# Reading a nanobody's grip on a DUF1542 domain

Target, a DUF1542 domain-containing protein from Bacillales (possibly one domain of it): TQGKAAIDAIQVDATVKPKANQAIEVKAEDTKESIDQSDQLTAEEKTEALAMIKQITDQAKQGITDATTTAEVEKAKAQGLDAFDNIQIDLTEKQKAIEELETALD

Starting binder, a nanobody of 116 residues: EVQLVESGGGLVQAGGSLRLSCAASGSGFSTSDVGWYRQAPGKQRVVVASILSGGIILYSNSVKGRFTISRDNAKNTVYLQMNSLKPEDTAVYYCWLRSRDGRDYWGQGTQVTVSS

Computed backbone of the complex, before any changes:
């Protein structure tokens, strides 16, 4: 029931979606490695960051899956990659512990 | 070997702004973690903000929403935009870089003094 133009729009993503998903996975892995190697984060903060990374990955892959044109795939990929660069972690637990030690020692 | 040189510190009234810069010499800046620590008299040096090599940005709760860290890999420079400054922000601010091989480098520090 779909014409050749509709088939071409669907077919255009035969290699595009796998490549976009791979880009998301590579970025997710790089981001996880940065978290794992950090000594600025507590174990609890690392767990939080890894959960955020997983959520961003899942959402980006879903957006890529839902896309119906190459342009939509590239937009979903770009949004996903950008979301990793906008992860911000609040260091309150580490700062609070240092401040409590300083107060106790005074 | 990496050397870090801070600039931009000074005296400012509460509510004011300062922009710190840190120029790194040497190679490997773009693959390094970078950031800012500060040390008030009699206290330990603590992280203020950092950008990990993977892109994640970390902020201390005390500066969240007021300070913005950024990096320019082409200029080997990390910045700290400090807005809405408070007297409790008074400290020596140190640029920090951790190279890919895990070595830490520190600048000499720049004094920031916020008067009420």
């Amino acid at each position: 029931t779909q014409g050749k133009a509709a088939i071409d729009a669907i077919q255009v993503d035969a290699t595009v979606k796998p490549k976009a998903n791979q880009a998301i996975e590579v970025k997710a892995e790089d981001t996880k490695e940065s978290i794992d190697q950090s000594d600025q984060l507590t174990a609890e903060e690392k767990t939080e960051a890894l959960a955020m990374i997983k959520q961003i990955t899942d959402q980006a892959k879903q957006g890529i899956t839902d896309a119906t044109t190459t342009a939509e795939v590239e937009k979903a990929k770009a949004q996903g990659l950008d979301a990793f660069d906008n992860i911000q972690i609040d260091l309150t637990e580490k700062q609070k512990a240092i401040e409590e030690l300083e107060t106790a020692l005074d | 070997e990496v050397q870090l040189v801070e600039s931009g510190g000074g005296l400012v009234q509460a509510g004011g702004s300062l922009r710190l810069s840190c120029a790194a010499s040497g190679s490997g800046f773009s693959t390094s973690d970078v950031g800012w620590y500060r040390q008030a008299p009699g206290k330990q040096r603590v992280v203020v903000a950092s950008i990990l090599s993977g892109g994640i940005i970390l902020y201390s709760n005390s500066v969240k929403g007021r300070f913005t860290i950024s990096r320019d890999n082409a200029k080997n420079t990390v910045y700290l935009q400090m807005n809405s400054l408070k007297p409790e922000d008074t400290a020596v601010y140190y640029c920090w870089l951790r190279s890919r091989d895990g070595r830490d480098y520190w600048g000499q520090g720049t004094q920031v003094t916020v008067s009420s």

Residues are numbered sequentially along each chain as shown, not by an antibody scheme. Every structure and every outcome below is computed from models of the target and binder together; none is measured.

## The site and the starting grip

Where does the nanobody sit? On the target, the site combines a helix carrying Lys27, Thr31, Ser34 and Ile35, a loop with Asp39, Gln40 and Leu41, and a strand running from Gln88 to Leu91, with Ile87 just before it.

On the binder, most of the work falls to CDR2. Gly54 uses its backbone to hydrogen-bond to the target's Lys27 and Ser34, and Leu52 also rests against Ser34. Ile56 nestles among Thr31, Ile35 and Ile87. Ile57 and Tyr59 pair backbone to backbone with the target's Ile87, Ile89 and Leu91, while Leu58 covers Gln40, Leu41, Ile89 and Leu91. Ser50 hydrogen-bonds to Gln40.

CDR3 adds Trp96, against Gln40, and Arg98, in a salt bridge with Asp39. The framework helps too: Tyr37 hydrogen-bonds to Gln40, Val47 touches Leu91, and Lys64 forms a salt bridge with Asp90. This design is the first incumbent, the one each mutation must beat.

## The tip of CDR2 and the CDR3 contacts

What happens if p.Gly54Asn gives the tip of CDR2 a short amide side chain? Predicted affinity falls by a wide margin, and the incumbent stays. Gly54 has no side chain and reaches Lys27 and Ser34 through its backbone. The model cannot place Asn54 with confidence, so the contacts do not tell us why the change costs so much.

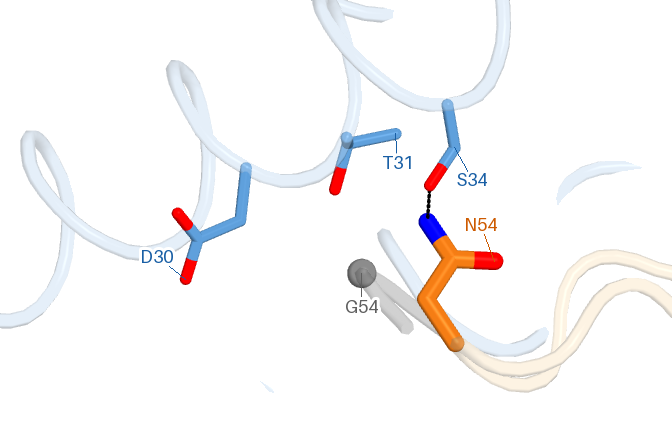
In this close-up of p.Gly54Asn, the old side chain is gray, the new one orange, and the target's Asp30, Thr31 and Ser34 are blue. Each close-up shows one of several predicted models, with close polar atoms joined by dashes; some don't hold up in repeat predictions, and the text doesn't count them.

Over in CDR3, can p.Trp96Glu/p.Arg98Lys replace an aromatic residue with an acid and one positive charge with another? The pair is predicted to bind worse, so the incumbent is kept. Trp96 had lain against Gln40, and Arg98 had bridged to Asp39; neither replacement is modeled reliably. A new negative charge close to Asp39 may be unwelcome, but the two mutations came together and the loss cannot be assigned to either.

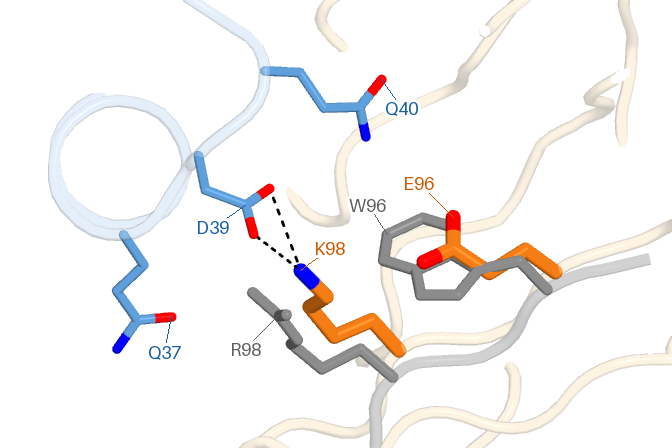
Close-up of p.Trp96Glu/p.Arg98Lys with the target's Gln37, Asp39 and Gln40.

## Ser50 and the heart of CDR2

Ser50 is small and polar. Does p.Ser50Tyr, which keeps a hydroxyl but adds an aromatic ring, do better? It comes out behind in the prediction, and the incumbent holds. Serine's hydrogen bond to Gln40 is the contact at stake, and the model gives no dependable position for the tyrosine. Its bulk is a likely reason, though only an inference.

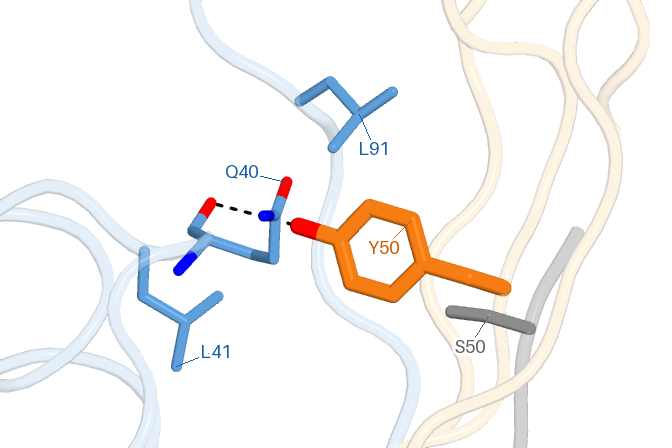
Close-up of p.Ser50Tyr with the target's Gln40, Leu41 and Leu91.

What does p.Ile56Val do, trimming a greasy side chain by one carbon? It brings a predicted gain, and the Val56 design becomes the incumbent. Ile56 touched Thr31, Ile35 and Ile87; Val56 keeps the two isoleucines and gives up Thr31. Gly54 also loses its backbone bond to Ser34. The tally of contacts therefore does not explain the gain, though a slimmer side chain may simply fit better between Ile35 and Ile87.

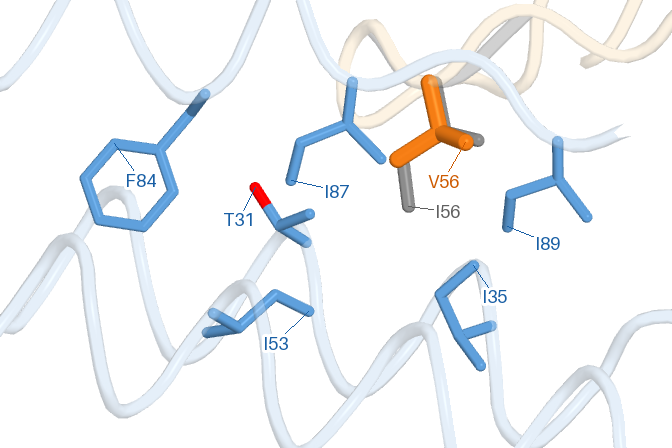
Close-up of p.Ile56Val with the target's Thr31, Ile35, Ile53, Phe84, Ile87 and Ile89.

Now two changes at once: how does p.Ser53Pro/p.Leu58Val fare? Predicted affinity drops sharply, and the Val56 design remains the incumbent. Ser53 made only slight contact with Ser34, whereas Leu58 covered Gln40, Leu41, Ile89 and Leu91. Neither new residue is placed with any certainty. Valine is smaller than leucine and may cover that patch less well, but proline's share of the loss is unknown.

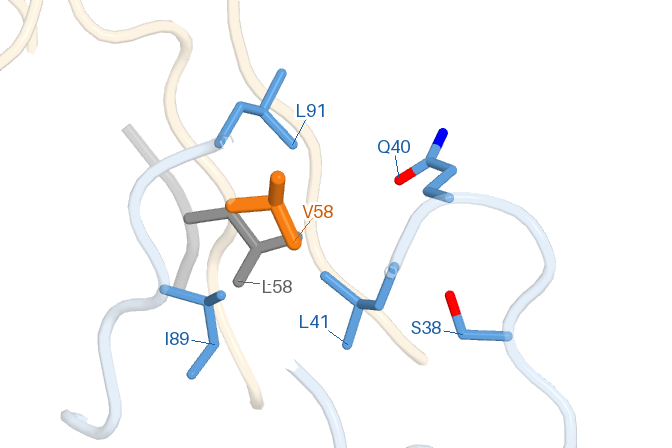
Close-up of p.Leu58Val, from the pair with p.Ser53Pro, with the target's Ser38, Gln40, Leu41, Ile89 and Leu91.

Back at position 50, what if p.Ser50Gly removes the side chain altogether? The variant is predicted to bind worse, and the incumbent survives. Ser50 hydrogen-bonds to Gln40; Gly50 holds no lasting contact with the target. The simplest inference is that the lost hydroxyl matters, since glycine has nothing to put in its place.

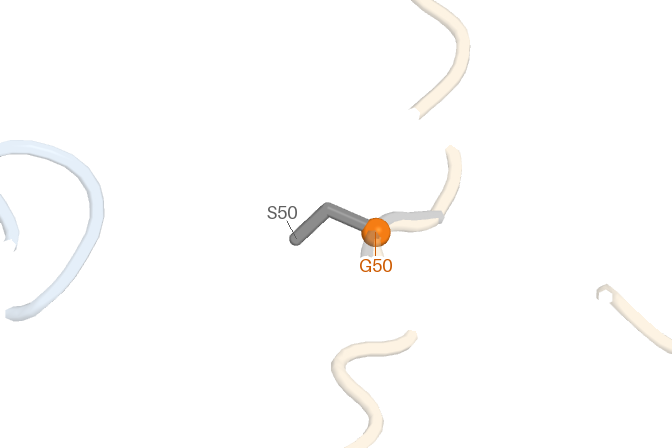
Close-up of p.Ser50Gly, with the old binder laid onto the new pose and no target residue close enough to be drawn.

## The greasy face of CDR2

Could p.Leu58Arg turn a greasy contact into a charged one? It falls far behind in the prediction, leaving the incumbent in place. Leu58 lies over Gln40, Leu41, Ile89 and Leu91, a largely hydrophobic patch. The model does not settle on a position for Arg58, and a long, charged side chain is probably a poor match for such greasy neighbors.

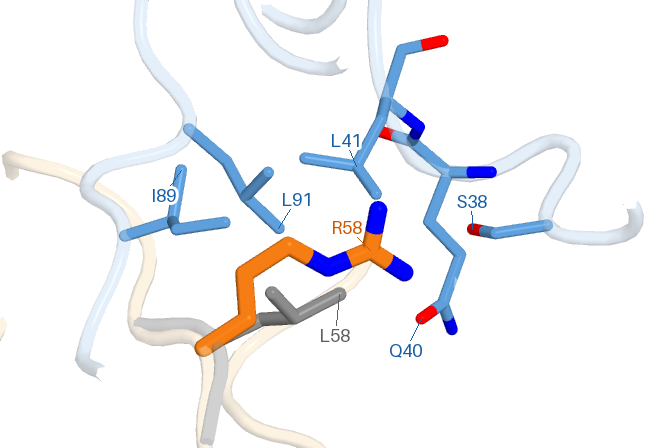
Close-up of p.Leu58Arg, laid onto the earlier design's pose, with the target's Ser38, Gln40, Leu41, Ile89 and Leu91.

If valine sits at position 56, would p.Val56Leu, a larger hydrophobic residue, sit there as well? The prediction shows a large loss, and Val56 stays in the incumbent. Val56 touches Ile35 and Ile87, while Leu56 has no trustworthy placement. Both residues are greasy, so hydrophobicity alone is not enough; leucine's extra size and different shape may be what the site resists.

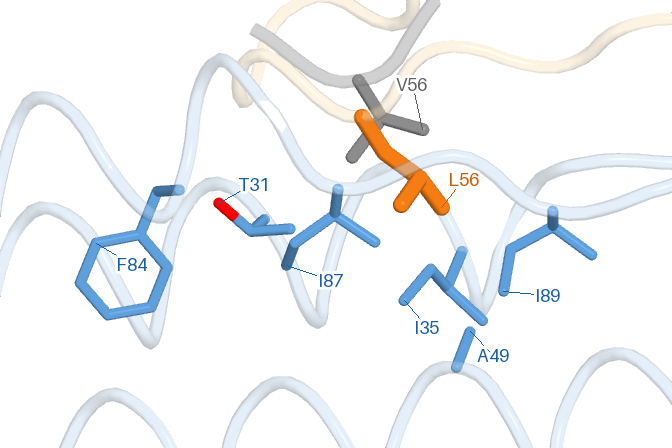
Close-up of p.Val56Leu with the target's Thr31, Ile35, Ala49, Phe84, Ile87 and Ile89.

And p.Leu58Met, a swap between two greasy side chains of similar size? This too is predicted to bind much worse, so the incumbent is unchanged. Yet Met58 is modeled against the same Gln40, Leu41, Ile89 and Leu91 as Leu58, and Gly54 even regains its backbone bond to Ser34. The contacts do not account for the result. Methionine is more flexible than leucine, which may cost something when it is held in place.

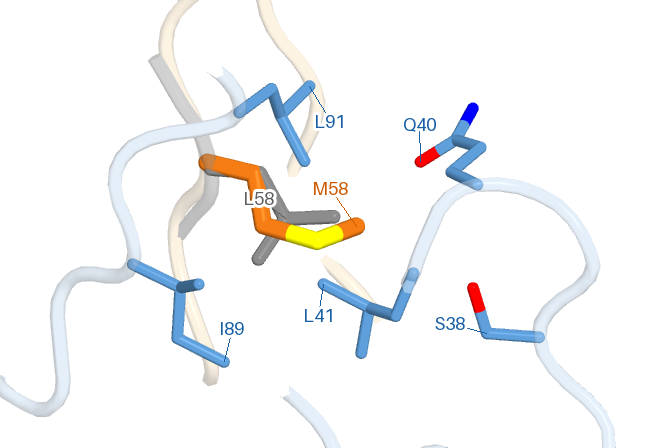
Close-up of p.Leu58Met with the target's Ser38, Gln40, Leu41, Ile89 and Leu91.

Does p.Ser50Tyr look different now that position 56 is valine? Predicted affinity falls steeply, a heavier loss than the same mutation showed on the starting design, and the incumbent stands. Ser50's bond to Gln40 is again at risk, and Tyr50 again lacks a reliable position. Excess bulk remains a reasonable inference; why the loss is larger this time is not clear.

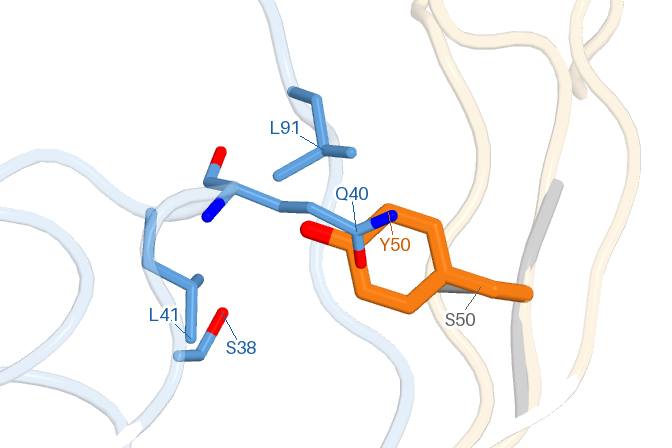
Close-up of p.Ser50Tyr, laid onto the earlier design's pose, with the target's Ser38, Gln40, Leu41 and Leu91.

What does p.Leu52Ser do, exchanging a large greasy side chain for a small polar one? It comes out well behind in the prediction, and the incumbent is retained. Leu52 leans on the target's Ser34, and the model is unsure where Ser52 goes. Serine is much smaller and less greasy, so it probably cannot fill the space leucine occupies.

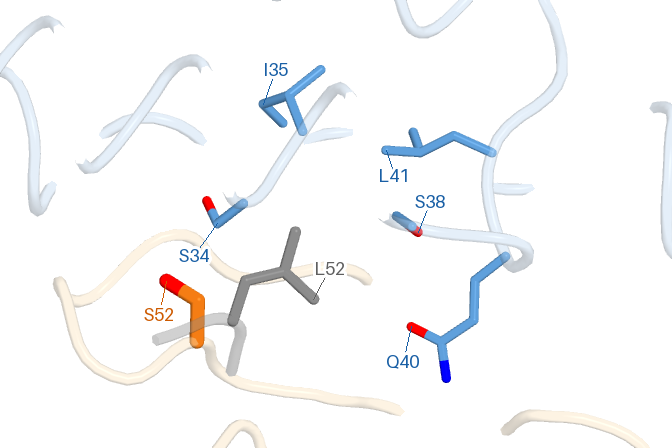
Close-up of p.Leu52Ser, laid onto the earlier design's pose, with the target's Ser34, Ile35, Ser38, Gln40 and Leu41.

## From Ser50 to the CDR3 salt bridge

Can p.Ser50Asp offer Gln40 a charged partner instead of a hydroxyl? A large predicted loss follows, and Ser50 is kept. Serine's bond to Gln40 has no confirmed replacement, because Asp50 is not placed with confidence. Gln40 carries no charge to balance the aspartate, and its neighbor Asp39 is itself negative, so the added charge may well be the problem.

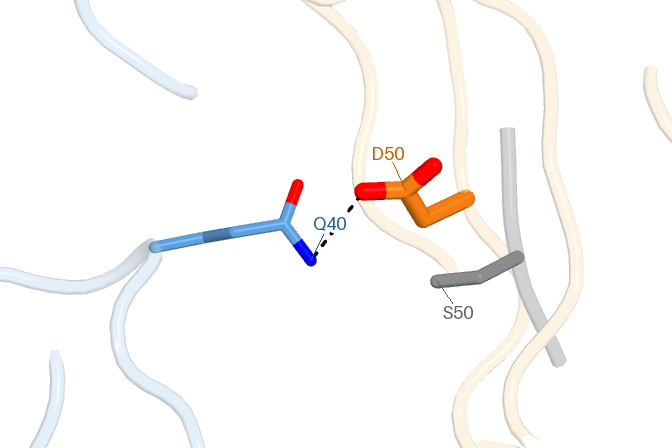
Close-up of p.Ser50Asp with the target's Gln40.

How does CDR3 respond to p.Trp96Leu/p.Arg98Tyr, which removes both the indole and the positive charge? The pair is predicted to bind far worse, and the incumbent goes on unchanged. Trp96 had rested on Gln40 and Arg98 had bridged to Asp39; the replacements have no firm placement. Losing the charge opposite Asp39 is a plausible cause, but this round alone cannot separate it from the loss of the tryptophan.

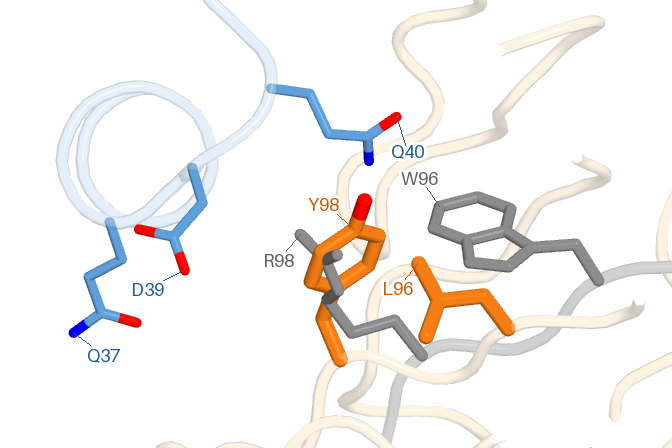
Close-up of p.Trp96Leu/p.Arg98Tyr with the target's Gln37, Asp39 and Gln40.

So what does p.Arg98Tyr do on its own, with Trp96 left alone? Predicted affinity still falls, though less severely than with the pair, and the incumbent remains. Arg98's salt bridge to Asp39 disappears, and Tyr98 finds no stable contact of its own. Tyrosine has no positive charge to offer an aspartate, which fits the loss. The gap between this round and the last hints that Trp96 matters too, without proving it.

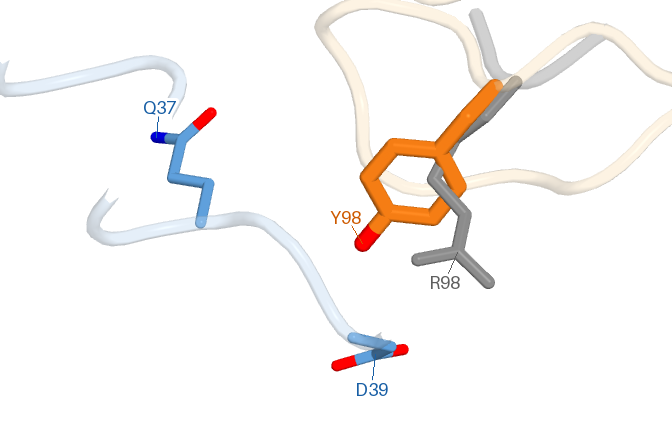
Close-up of p.Arg98Tyr with the target's Gln37 and Asp39.

## The CDR2 tip and the target's strand

Would p.Gly54Phe/p.Leu58Pro work, with an aromatic ring at the tip and a rigid residue further along? It trails badly in the prediction, so neither mutation is carried forward. In the incumbent, Gly54's backbone bonds to Lys27 and Thr31, and Leu58 covers its usual patch; the model is confident of neither replacement. Proline is stiff and falls between residues 57 and 59, whose backbones pair with the target, so it may disturb them. The phenylalanine's part cannot be judged.

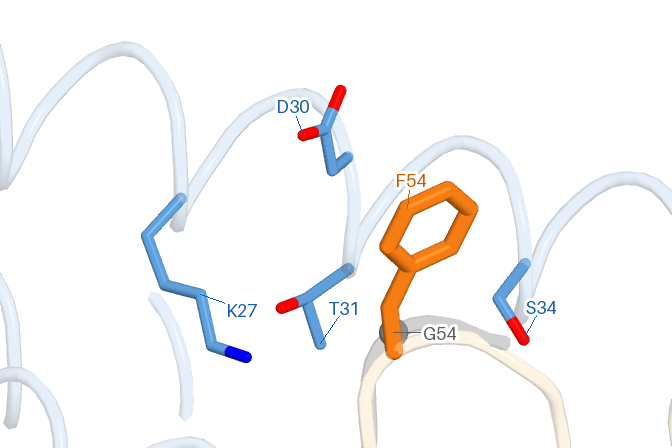
Close-up of p.Gly54Phe, from the pair with p.Leu58Pro, with the target's Lys27, Asp30, Thr31 and Ser34.

What if p.Gly54Gln places an amide at the tip, one carbon longer than asparagine's? This variant is predicted to bind better, and it becomes the incumbent. The backbone bond to Lys27 survives while the one to Thr31 goes. The new side chain hydrogen-bonds to Lys27 and lies against Asp30, Thr31 and Ser34. Elsewhere, Asn61 gains a backbone pairing with Leu91, and Leu52 lets go of Ser34. A longer polar side chain seems to suit this polar stretch of helix, and the extra reach may be what asparagine lacked.

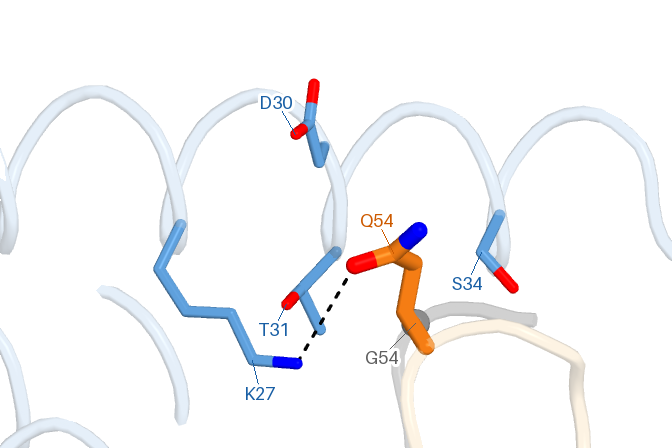
Close-up of p.Gly54Gln with the target's Lys27, Asp30, Thr31 and Ser34.

Along the strand, what does p.Ile57Arg/p.Tyr59Ile bring, adding a charge at one position and removing an aromatic ring at the other? The pair comes out ahead in the prediction and is carried forward as the incumbent. Both residues keep their backbone pairing, 57 with Ile87 and Ile89, 59 with Ile89 and Leu91. Arg57 still touches Gln88 and now uses its side chain to hydrogen-bond to the backbone of Asp85; Ile59 gains contact with Gln88. Val46 loses its touch on Gln95. Arginine's positive charge may also be welcome near acidic Asp85, but the round does not show which mutation earns the gain.

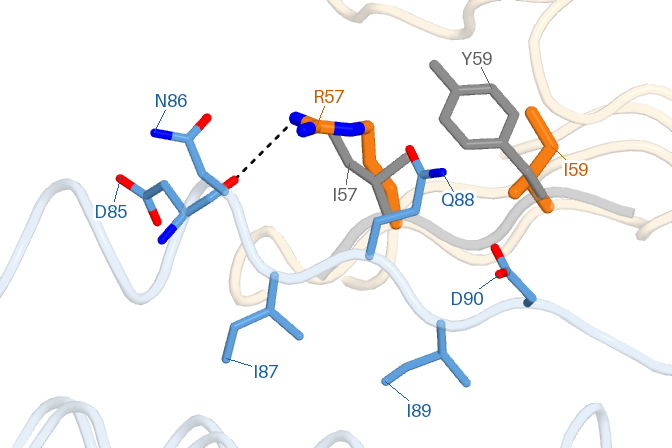
Close-up of p.Ile57Arg/p.Tyr59Ile with the target's Asp85, Asn86, Ile87, Gln88, Ile89 and Asp90.

Finally, does p.Asp101Asn in CDR3 matter, given that it removes a negative charge? Predicted affinity is essentially unchanged, and the incumbent keeps its place. Neither Asp101 nor Asn101 holds a steady contact with the target, which fits the flat result. The side chain of Asn61 does gain a hydrogen bond to the backbone of Leu91, with no clear benefit.

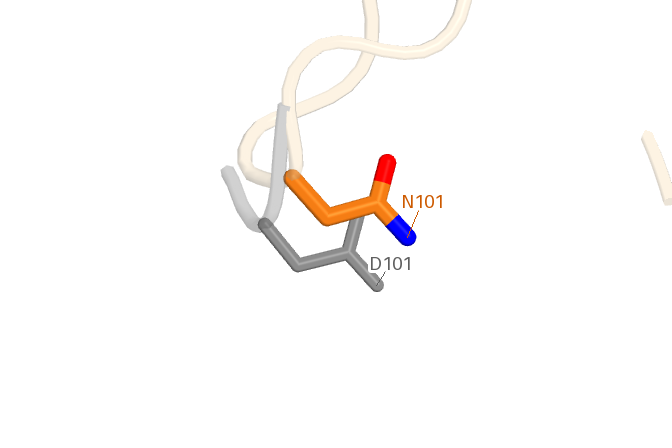
Close-up of p.Asp101Asn, with no target residue close enough to be drawn.

## The finished design

The overall best is the design carrying Gln54, Val56, Arg57 and Ile59, predicted to bind far better than the start. Its modeled interface is a confident one, and it also includes framework contacts from Arg38 and Ser62 to the target's Glu93.

Final binder: EVQLVESGGGLVQAGGSLRLSCAASGSGFSTSDVGWYRQAPGKQRVVVASILSQGVRLISNSVKGRFTISRDNAKNTVYLQMNSLKPEDTAVYYCWLRSRDGRDYWGQGTQVTVSS

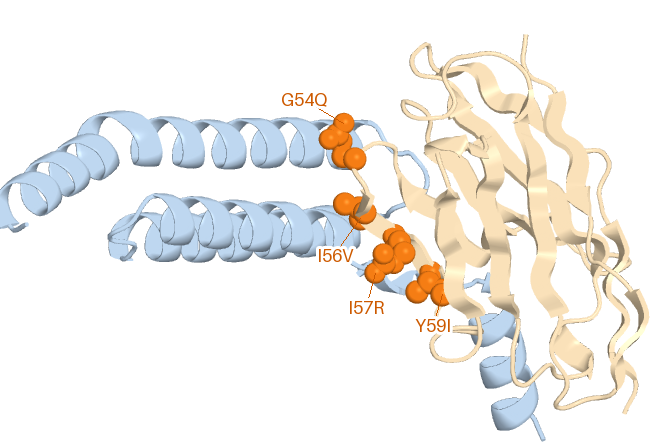
The whole final complex, with the target pale blue, the binder pale orange, and the side chains that differ from the start shown as orange spheres.

## What this target wants from a binder

The predictions favor a CDR2 that does several jobs at once. At the tip, position 54 favors glutamine, long and polar enough to engage Lys27 and its helix neighbors; asparagine loses heavily, and phenylalanine loses in a pair. Position 56 favors a compact greasy residue between Ile35 and Ile87: valine beats isoleucine, and leucine is much worse.

Position 58 favors leucine over Gln40, Leu41, Ile89 and Leu91. Arginine and methionine each fail there alone, while valine and proline fail only in company, so their own cost is uncertain. Position 50 favors serine, small, polar and uncharged, beside Gln40; tyrosine, glycine and aspartate all lose. Leucine is favored over serine at position 52, although its contact with Ser34 is absent from the final model, so its role there is less clear.

Positions 57 and 59 pair with the target's strand through their backbones, which leaves some freedom in the side chains. Arginine and isoleucine do well there as a pair, with the credit unassigned.

In CDR3, arginine at position 98 is worth keeping opposite Asp39, since tyrosine loses even by itself. Tryptophan at 96 is probably worth keeping against Gln40, but it was never changed alone. Position 101 looks tolerant of the one change tried.

The common thread is charge and fit. Asp39, Asp90 and Glu93 each meet a positively charged binder residue in the final model, so the predictions favor keeping Arg98, Lys64 and Arg38, though the last two were never varied. What to avoid is extra bulk or negative charge at position 50, a charge on the greasy patch under Leu58, and the assumption that one hydrophobic residue can stand in for another.